User: What is the target, and where does the antibody sit on it? These are the starting sequences.

Target: MFNNRLDLHGKDLNKATAAVLNKLFEFENDEYENILYIICGKGTGTLLLHVEELLEESNYKYYYDDKLSGFVISK

Starting antibody Fv: VH: EVQLVQSGAEVKKPGESLKISCKGSGYSFNLKRIGWVRQMPGKGLEWMGIISITFSVTRYSPSFQGQVTISADKSITTAYLQWSSLKASDTAMYYCARHYSRRAFDYWGQGTLVTVSS VL: DIVMTQTPLSSPVTLGQPASISCRSSQSLLNFLGRTKLSWLQQRPGQPPRLLIYDVSNRASGVPDRFSGSGAGTDFTLKISRVEAEDVGVYYCMQSLQYTLTFGGGTKVEIK

This is the structural model for those sequences.
Amino acid sequence: MFNNRLDLHGKDLNKATAAVLNKLFEFENDEYENILYIICGKGTGTLLLHVEELLEESNYKYYYDDKLSGFVISK
Amino acid sequence: EVQLVQSGAEVKKPGESLKISCKGSGYSFNLKRIGWVRQMPGKGLEWMGIISITFSVTRYSPSFQGQVTISADKSITTAYLQWSSLKASDTAMYYCARHYSRRAFDYWGQGTLVTVSS
Amino acid sequence: DIVMTQTPLSSPVTLGQPASISCRSSQSLLNFLGRTKLSWLQQRPGQPPRLLIYDVSNRASGVPDRFSGSGAGTDFTLKISRVEAEDVGVYYCMQSLQYTLTFGGGTKVEIK
């Protein structure tokens, strides 16, 4: 079953990149879930900036949710 | 039409503080990230830093870390560049530009001339 | 930091003749989706910079087709097929692969 939640809390940028790209691939191929959550945490903000760039380069609709410290992505 | 409108020219003395602004205007404006660029008289472009308006995360060029403060107020779609104590060497033109990863810096402000002299 | 090196520093050109500007990066600018994050900016005298070319070869909105970009790896070129008076100014290459964005030193195009 597709898990529509990815927690990147504490991951380095290389692992986070791989995890996000893989999850976006699974999300794109899933027929049932229309919403994906990517949890980054606050930290220094490096992960937040990086994931936002990944989403823009991949041309996804998204917004930031402060309570999640992360992004909400829709198809 | 999307525009970045910067605050007006400034003439200051060494030791004074200054805060200049860059306001996004236009319909459907997406002011997610704003970068600041310095151009000293007769010189090229220098990247100073960038701020994400959405989560108030700032990245500075190593050359500008600790020299200026970049901030924003998302309620009025405005980014700021701030000095606590100006030096004569801060005399320059300062540009803001919107960063969008798919198109780099696609919109530029008109510039703010800062002159610092005794 | 990624170093961007431009040549020539100055390019005097006869009206209607071509101009060619080179930019070299100290490392690959290829991102995770296979896009090369190299842009060209134009700064006319007394004006702010404007985006001409993004991702090596894509013209920004309103940019005439006499401007073209090319390159791969670490070597990039901006060409103006027929220089017009309005093309006078300084041209900068720029990389946006990393958060520490960097510019080339600039190339002044002028009419001789």

Expert: The target is an Smr domain from Metamycoplasma. Its site is largely helical, with acidic Glu52, Glu53, Glu56 and Glu57 alongside Leu21, Leu48, Leu49 and Leu54, while strands contribute Tyr62, Tyr64 and Phe71. Every structure and binding verdict here is computed, not measured.

Antibody residues carry HC or LC for heavy or light chain, and unprefixed residues are the target's. Numbering runs sequentially along each chain.

User: Is my colleague right that HC L31R with HC F55Y binds more poorly than the start?

Expert: Yes, far more poorly, by prediction. HC Leu31 in CDR-H1 has no stable contact, while HC Phe55 in CDR-H2 nestles among Leu48, Leu49, Glu52, Tyr64 and Phe71. The variant cannot be placed reliably, so the effects of the added charge and hydroxyl are unclear. The start remains the running best.

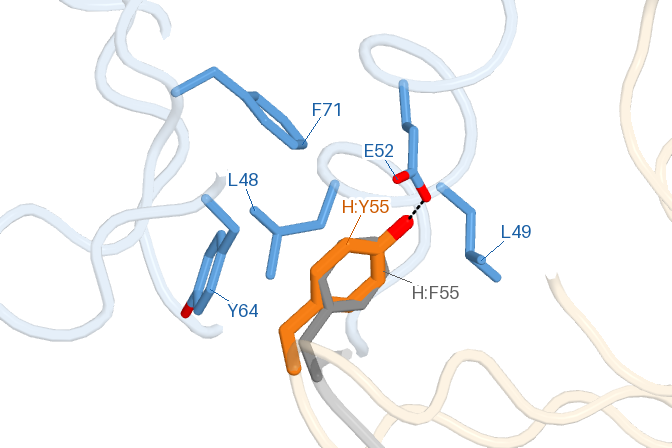
HC F55Y beside target Leu48, Leu49, Glu52, Tyr64 and Phe71, with the old side chain gray, the new one orange and target residues blue. In every panel, a dashed line is a polar contact in that particular model; the description keeps to bonds found in a majority of the models.

User: Any binding penalty from HC F55R with LC K37N?

Expert: Yes, a large predicted penalty. No dependable pose emerges, but the swaps put a charge at a mostly hydrophobic patch and remove the salt bridge from LC Lys37, in CDR-L1, to Glu57. Either could be costly.

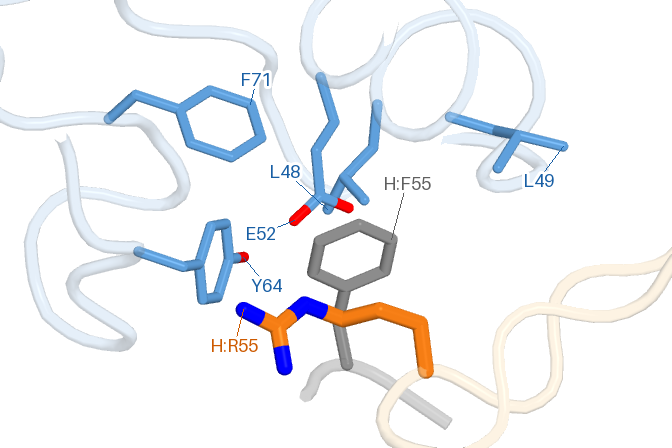
HC F55R beside target Leu48, Leu49, Glu52, Tyr64 and Phe71.

User: After HC R102Y and LC L97I, does the antibody bind more or less avidly?

Expert: Less avidly, the model suggests. HC Arg102 in CDR-H3 lies against Glu56 and Glu57, which tyrosine only grazes, so a positive charge may suit them better. In CDR-L3, isoleucine loses LC Leu97's faint touch on Glu53. HC Ser101 also gives up a hydrogen bond to Glu56.

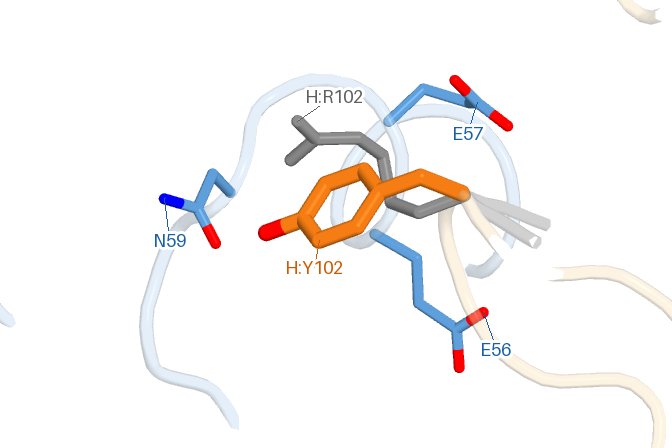
HC R102Y beside target Glu56, Glu57 and Asn59.

User: Would HC Y100D with LC F32L help or hurt?

Expert: It is predicted to hurt badly. HC Tyr100 in CDR-H3 rests on Glu56, and LC Phe32 in CDR-L1 covers Leu21, Leu54 and Glu57. Aspartate may repel the glutamate and leucine may cover less surface, though there is no trustworthy pose to check.

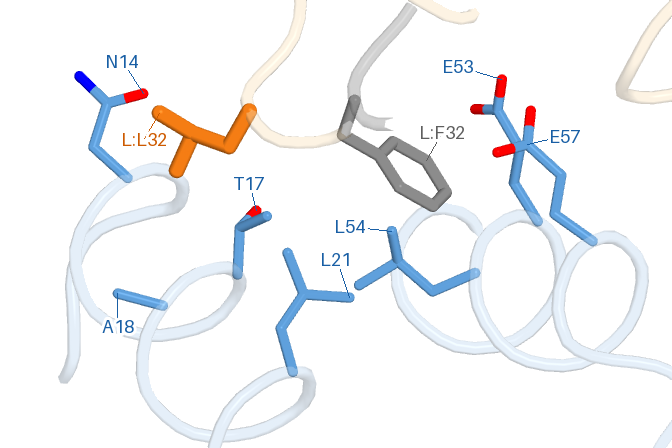
LC F32L beside target Thr17, Leu21, Leu54 and Glu57.

User: Would you expect HC K32N, LC R35G and LC L97Y to help engagement?

Expert: No, they are expected to hinder it severely. HC Lys32 in CDR-H1 hydrogen-bonds to Tyr62, and LC Arg35 in CDR-L1 holds Glu57 by a salt bridge and a backbone hydrogen bond. The new placement is uncertain, but removing positive charges from this acidic interface could matter, as could extra bulk at LC 97.

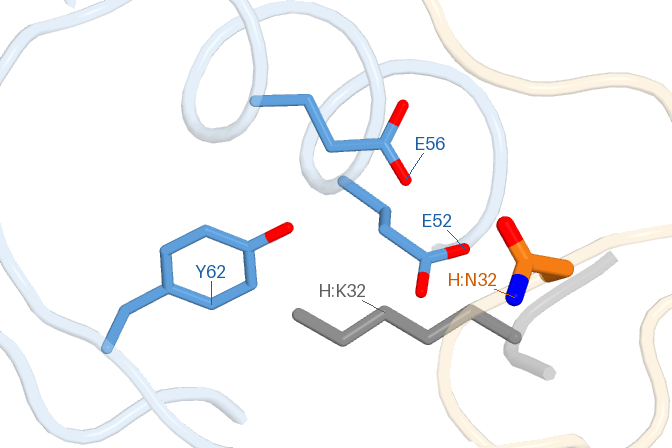
HC K32N beside target Glu52, Glu56 and Tyr62.

User: My colleague thinks HC S101R with LC L33Y binds more poorly than the running best. Is that true?

Expert: Yes, the prediction agrees. In CDR-H3, arginine keeps HC Ser101's backbone hydrogen bond to Glu56 but trades the side-chain bond for one to Tyr60's backbone. In CDR-L1, LC Tyr33 adds contacts with Leu21 and Leu54. Losses elsewhere, including the HC Arg33 salt bridge to Glu56, may outweigh those gains.

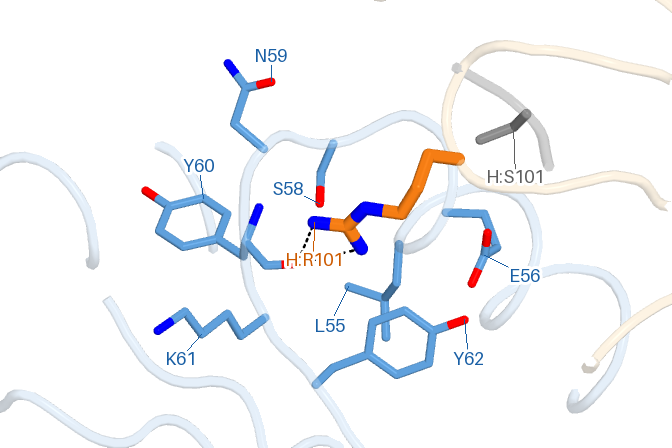
HC S101R beside target Glu56, Tyr60 and Tyr62, with the old binder overlaid on the new pose.

User: Any penalty from HC F55Y, HC Y100T and LC L33F?

Expert: None; it's a predicted bonus, and this becomes the running best. HC Tyr55 stays against Leu48 and Leu49 and hydrogen-bonds to Glu52, though it leaves Tyr64 and Phe71. LC Phe33 keeps leucine's contacts with Glu57 and Ser58 while reaching hydrophobic Leu21 and Leu24. The smaller HC Thr100 only brushes Glu56.

No single swap can take the credit. HC F55Y also appears in the first step, so its companions evidently matter.

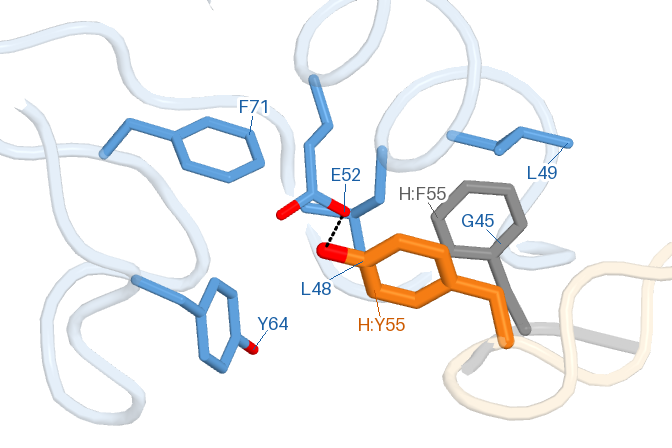
HC F55Y beside target Leu48, Leu49, Glu52 and Tyr64, with the old binder overlaid on the new pose.

User: After HC R33L and LC Y99F on that design, is binding more or less avid?

Expert: Much less avid, as modelled. HC Arg33 in CDR-H1 forms salt bridges with Glu53 and Glu56, whereas leucine keeps only the Leu49 contact. In CDR-L3, phenylalanine replaces LC Tyr99's hydrogen bond to His50 with packing against Leu49 and Glu53. Nonpolar contact seems a poor substitute for those polar links.

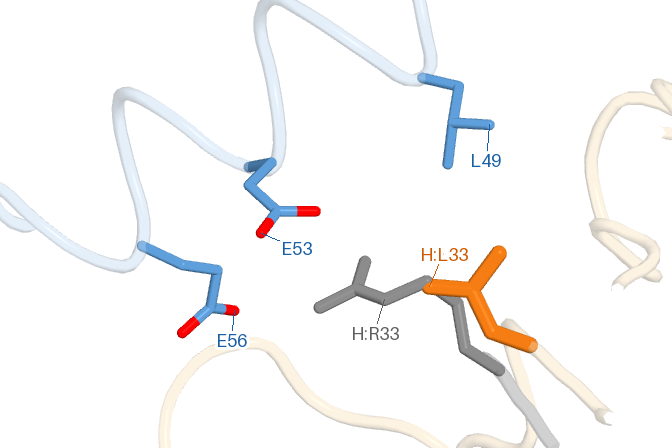
HC R33L beside target Leu49, Glu53 and Glu56.

User: Would HC S101R, LC N31T and LC F33R help or hurt?

Expert: Hurt, and greatly, by prediction. HC Ser101 hydrogen-bonds to Glu53 and Glu56, and LC Asn31 in CDR-L1 to Glu57. The swaps may disturb those bonds, and a charge at LC 33 probably suits Leu21 and Leu24 less than a ring does. The variant's own contacts are unresolved.

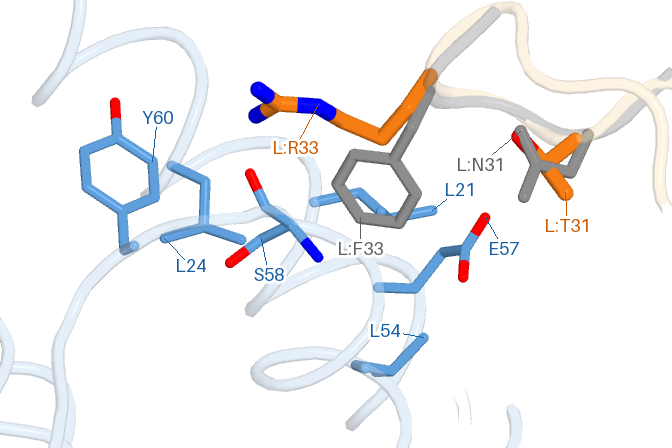
LC F33R and LC N31T beside target Leu21, Leu24, Glu57 and Ser58, with the variant overlaid on the earlier design's pose.

User: Would you expect HC R33Y, LC N31H and LC Y99A to help?

Expert: No, computed binding falls sharply. Tyrosine cannot reproduce HC Arg33's salt bridges, alanine lacks LC Tyr99's hydroxyl, and histidine may alter LC Asn31's bond to Glu57. Without a credible pose, these remain possible causes.

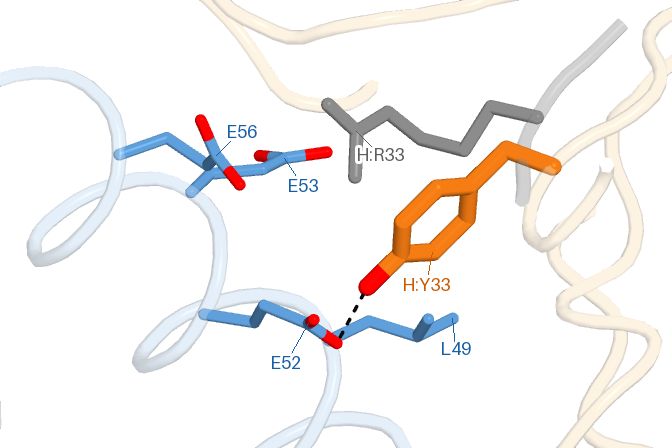
HC R33Y beside target Leu49, Glu52, Glu53 and Glu56.

User: Is HC V57Y with HC H99R weaker than the running best, as my colleague suspects?

Expert: Yes, it is predicted to be far weaker. HC Val57 in CDR-H2 fits against Gly45, Thr46 and Leu49, while HC His99 in CDR-H3 skims Glu53. Larger side chains might crowd these spots, even with arginine's complementary charge, but the model finds no reliable arrangement.

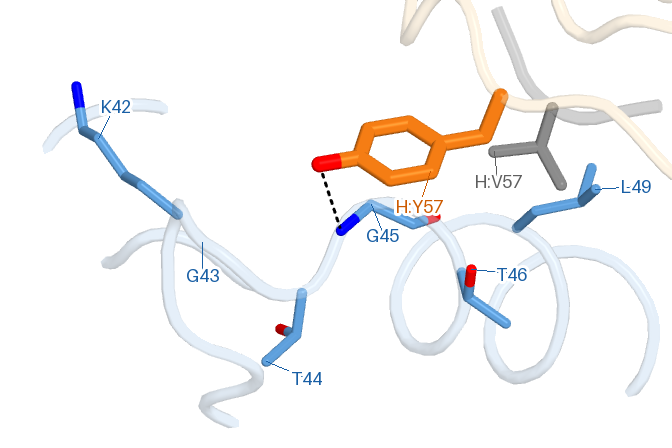
HC V57Y beside target Thr44, Gly45, Thr46 and Leu49.

User: Any binding penalty from HC T54D with HC S101A?

Expert: None; predicted binding improves, making this the running best. In CDR-H2, HC Asp54 meets Tyr64, where threonine has no lasting contact. HC Ala101 gives up serine's hydroxyl but keeps the backbone bond to Glu56 and fits against Glu53, Glu56 and Glu57, suggesting that small size suffices. HC Tyr55 also gains Tyr64 contact and a bond to Leu48's backbone, while HC Arg33 shifts a salt bridge from Glu53 to Glu52.

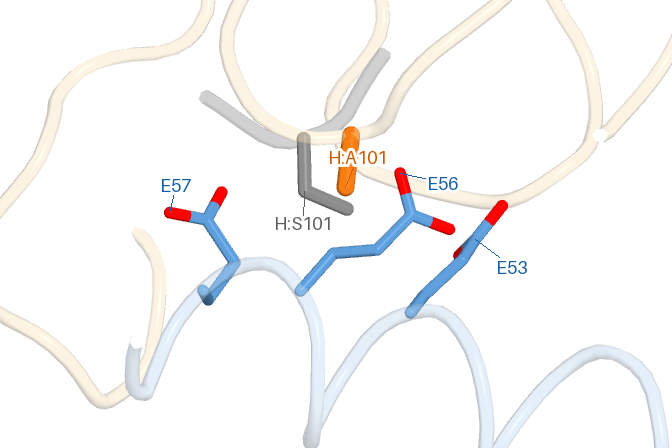
HC S101A beside target Glu53, Glu56 and Glu57.

User: After HC L31R and HC A104G, does it bind more or less avidly?

Expert: Far less avidly, the prediction says. HC Arg31 gains a hydrogen bond to Tyr62's backbone, while HC Lys32 loses its bond to that residue. HC 104, in CDR-H3, has no stable contact either way. The contacts don't explain so large a drop, although glycine might loosen the loop.

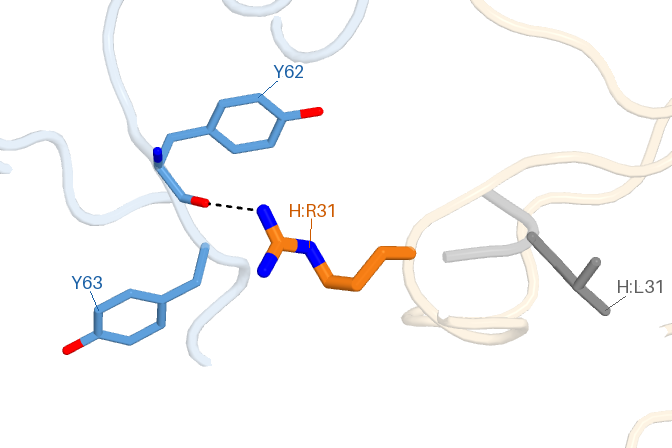
HC L31R beside target Tyr62 and Tyr63, with the old binder overlaid on the new pose.

User: Would HC V57A with LC F32Y help or hurt?

Expert: Help, according to the model, and both carry forward into the running best. HC Ala57 keeps valine's contacts with Gly45 and Leu49 using less bulk. LC Phe32 by now touches only Thr17, and tyrosine adds Leu21. HC Arg33 regains Leu49 and its Glu53 salt bridge, while HC Arg59 loosens from Thr46 and Leu49. The gain may reflect this resettling.

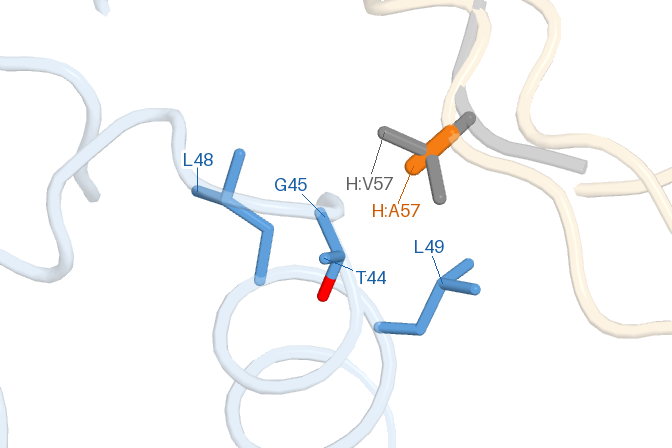
HC V57A beside target Thr44, Gly45, Leu48 and Leu49.

User: Would you expect HC R33H, HC R59V and HC T100R to help engagement?

Expert: No, they are expected to hinder it. HC His33 hydrogen-bonds to Glu52 but lacks arginine's salt bridges to Glu52, Glu53 and Glu56. HC 59 in CDR-H2 stays marginal as valine, and HC Arg100 finds no steady partner. HC Lys32 picks up salt bridges to Glu52 and Glu56, apparently too little compensation, and HC Ala101 loses its backbone bond.

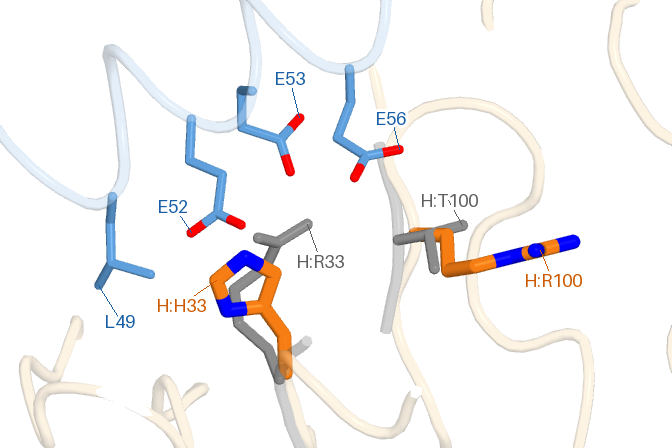
HC R33H and HC T100R beside target Leu49, Glu52, Glu53 and Glu56.

User: My colleague expects poorer binding from HC Y55Q with LC R35Y. Is that so?

Expert: Yes, much poorer in the prediction. HC Gln55 still bonds to Glu52 and touches Tyr64, but loses Leu48, Leu49 and Phe71. LC Tyr35 merely grazes Glu57, which arginine holds by charge and hydrogen bonding. Both the lost ring and the lost charge plausibly contribute.

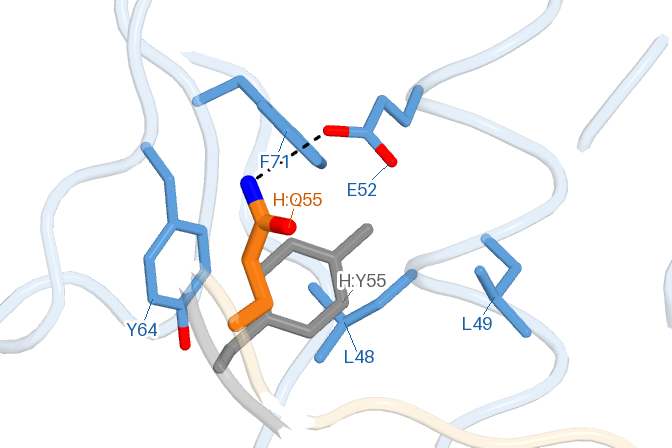
HC Y55Q beside target Leu48, Leu49, Glu52, Tyr64 and Phe71.

User: Any penalty from HC R33Y with HC A57V?

Expert: Yes, a heavy computed penalty, with no convincing pose. Valine at HC 57 is accommodated in earlier designs, so losing HC Arg33's salt bridges is the likelier cause, though this step doesn't isolate it.

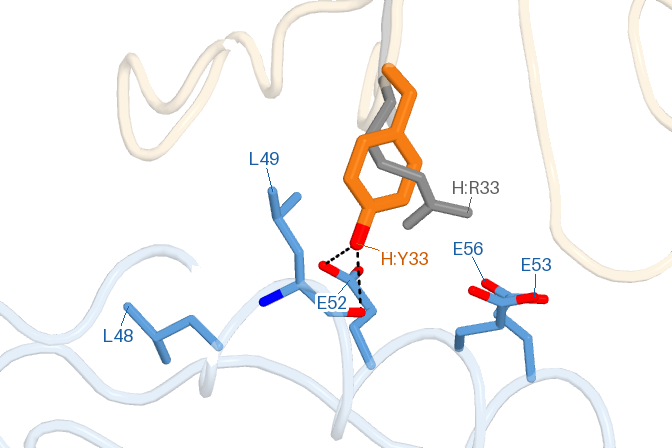
HC R33Y beside target Leu49, Glu52, Glu53 and Glu56.

User: Which design is best overall?

Expert: The one combining HC T54D, F55Y, V57A, Y100T and S101A with LC F32Y and L33F. It is predicted to bind far better than the start, with a confidently modelled interface.

Final sequence: VH: EVQLVQSGAEVKKPGESLKISCKGSGYSFNLKRIGWVRQMPGKGLEWMGIISIDYSATRYSPSFQGQVTISADKSITTAYLQWSSLKASDTAMYYCARHTARRAFDYWGQGTLVTVSS VL: DIVMTQTPLSSPVTLGQPASISCRSSQSLLNYFGRTKLSWLQQRPGQPPRLLIYDVSNRASGVPDRFSGSGAGTDFTLKISRVEAEDVGVYYCMQSLQYTLTFGGGTKVEIK

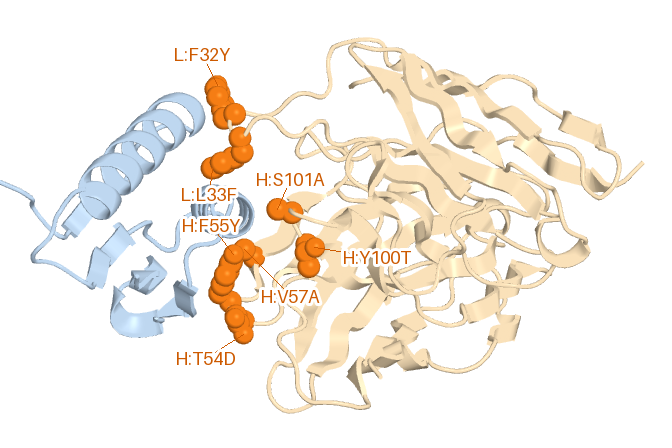
The whole final complex, with the target pale blue, the binder pale orange and side chains that differ from the start as orange spheres.

User: What does this target want from a binder?

Expert: The predictions favor well-placed positive charges facing its acidic helix: HC Arg33 for Glu52, Glu53 and Glu56, and HC Arg102, LC Arg35 and LC Lys37 around Glu57. Hydrogen bonds from LC Asn31 to Glu57 and HC Lys32 to Tyr62 support them.

They also favor aromatic rings on the hydrophobic patches, with HC Tyr55 among Leu48, Leu49, Tyr64 and Phe71, and LC Tyr32 and LC Phe33 over Leu21. Small side chains suit HC 57 and HC 101, while HC Asp54 against Tyr64 and LC Tyr99 against Glu53 complete the interface.

They disfavor designs that replace HC Arg33, strip the charges around Glu57, lose the ring at HC 55 or put bulky residues at HC 57 or HC 101. Extra charge is no general remedy, since every variant introducing an arginine is predicted to bind worse. Because the swaps come in groups, each preference for a single position remains an inference.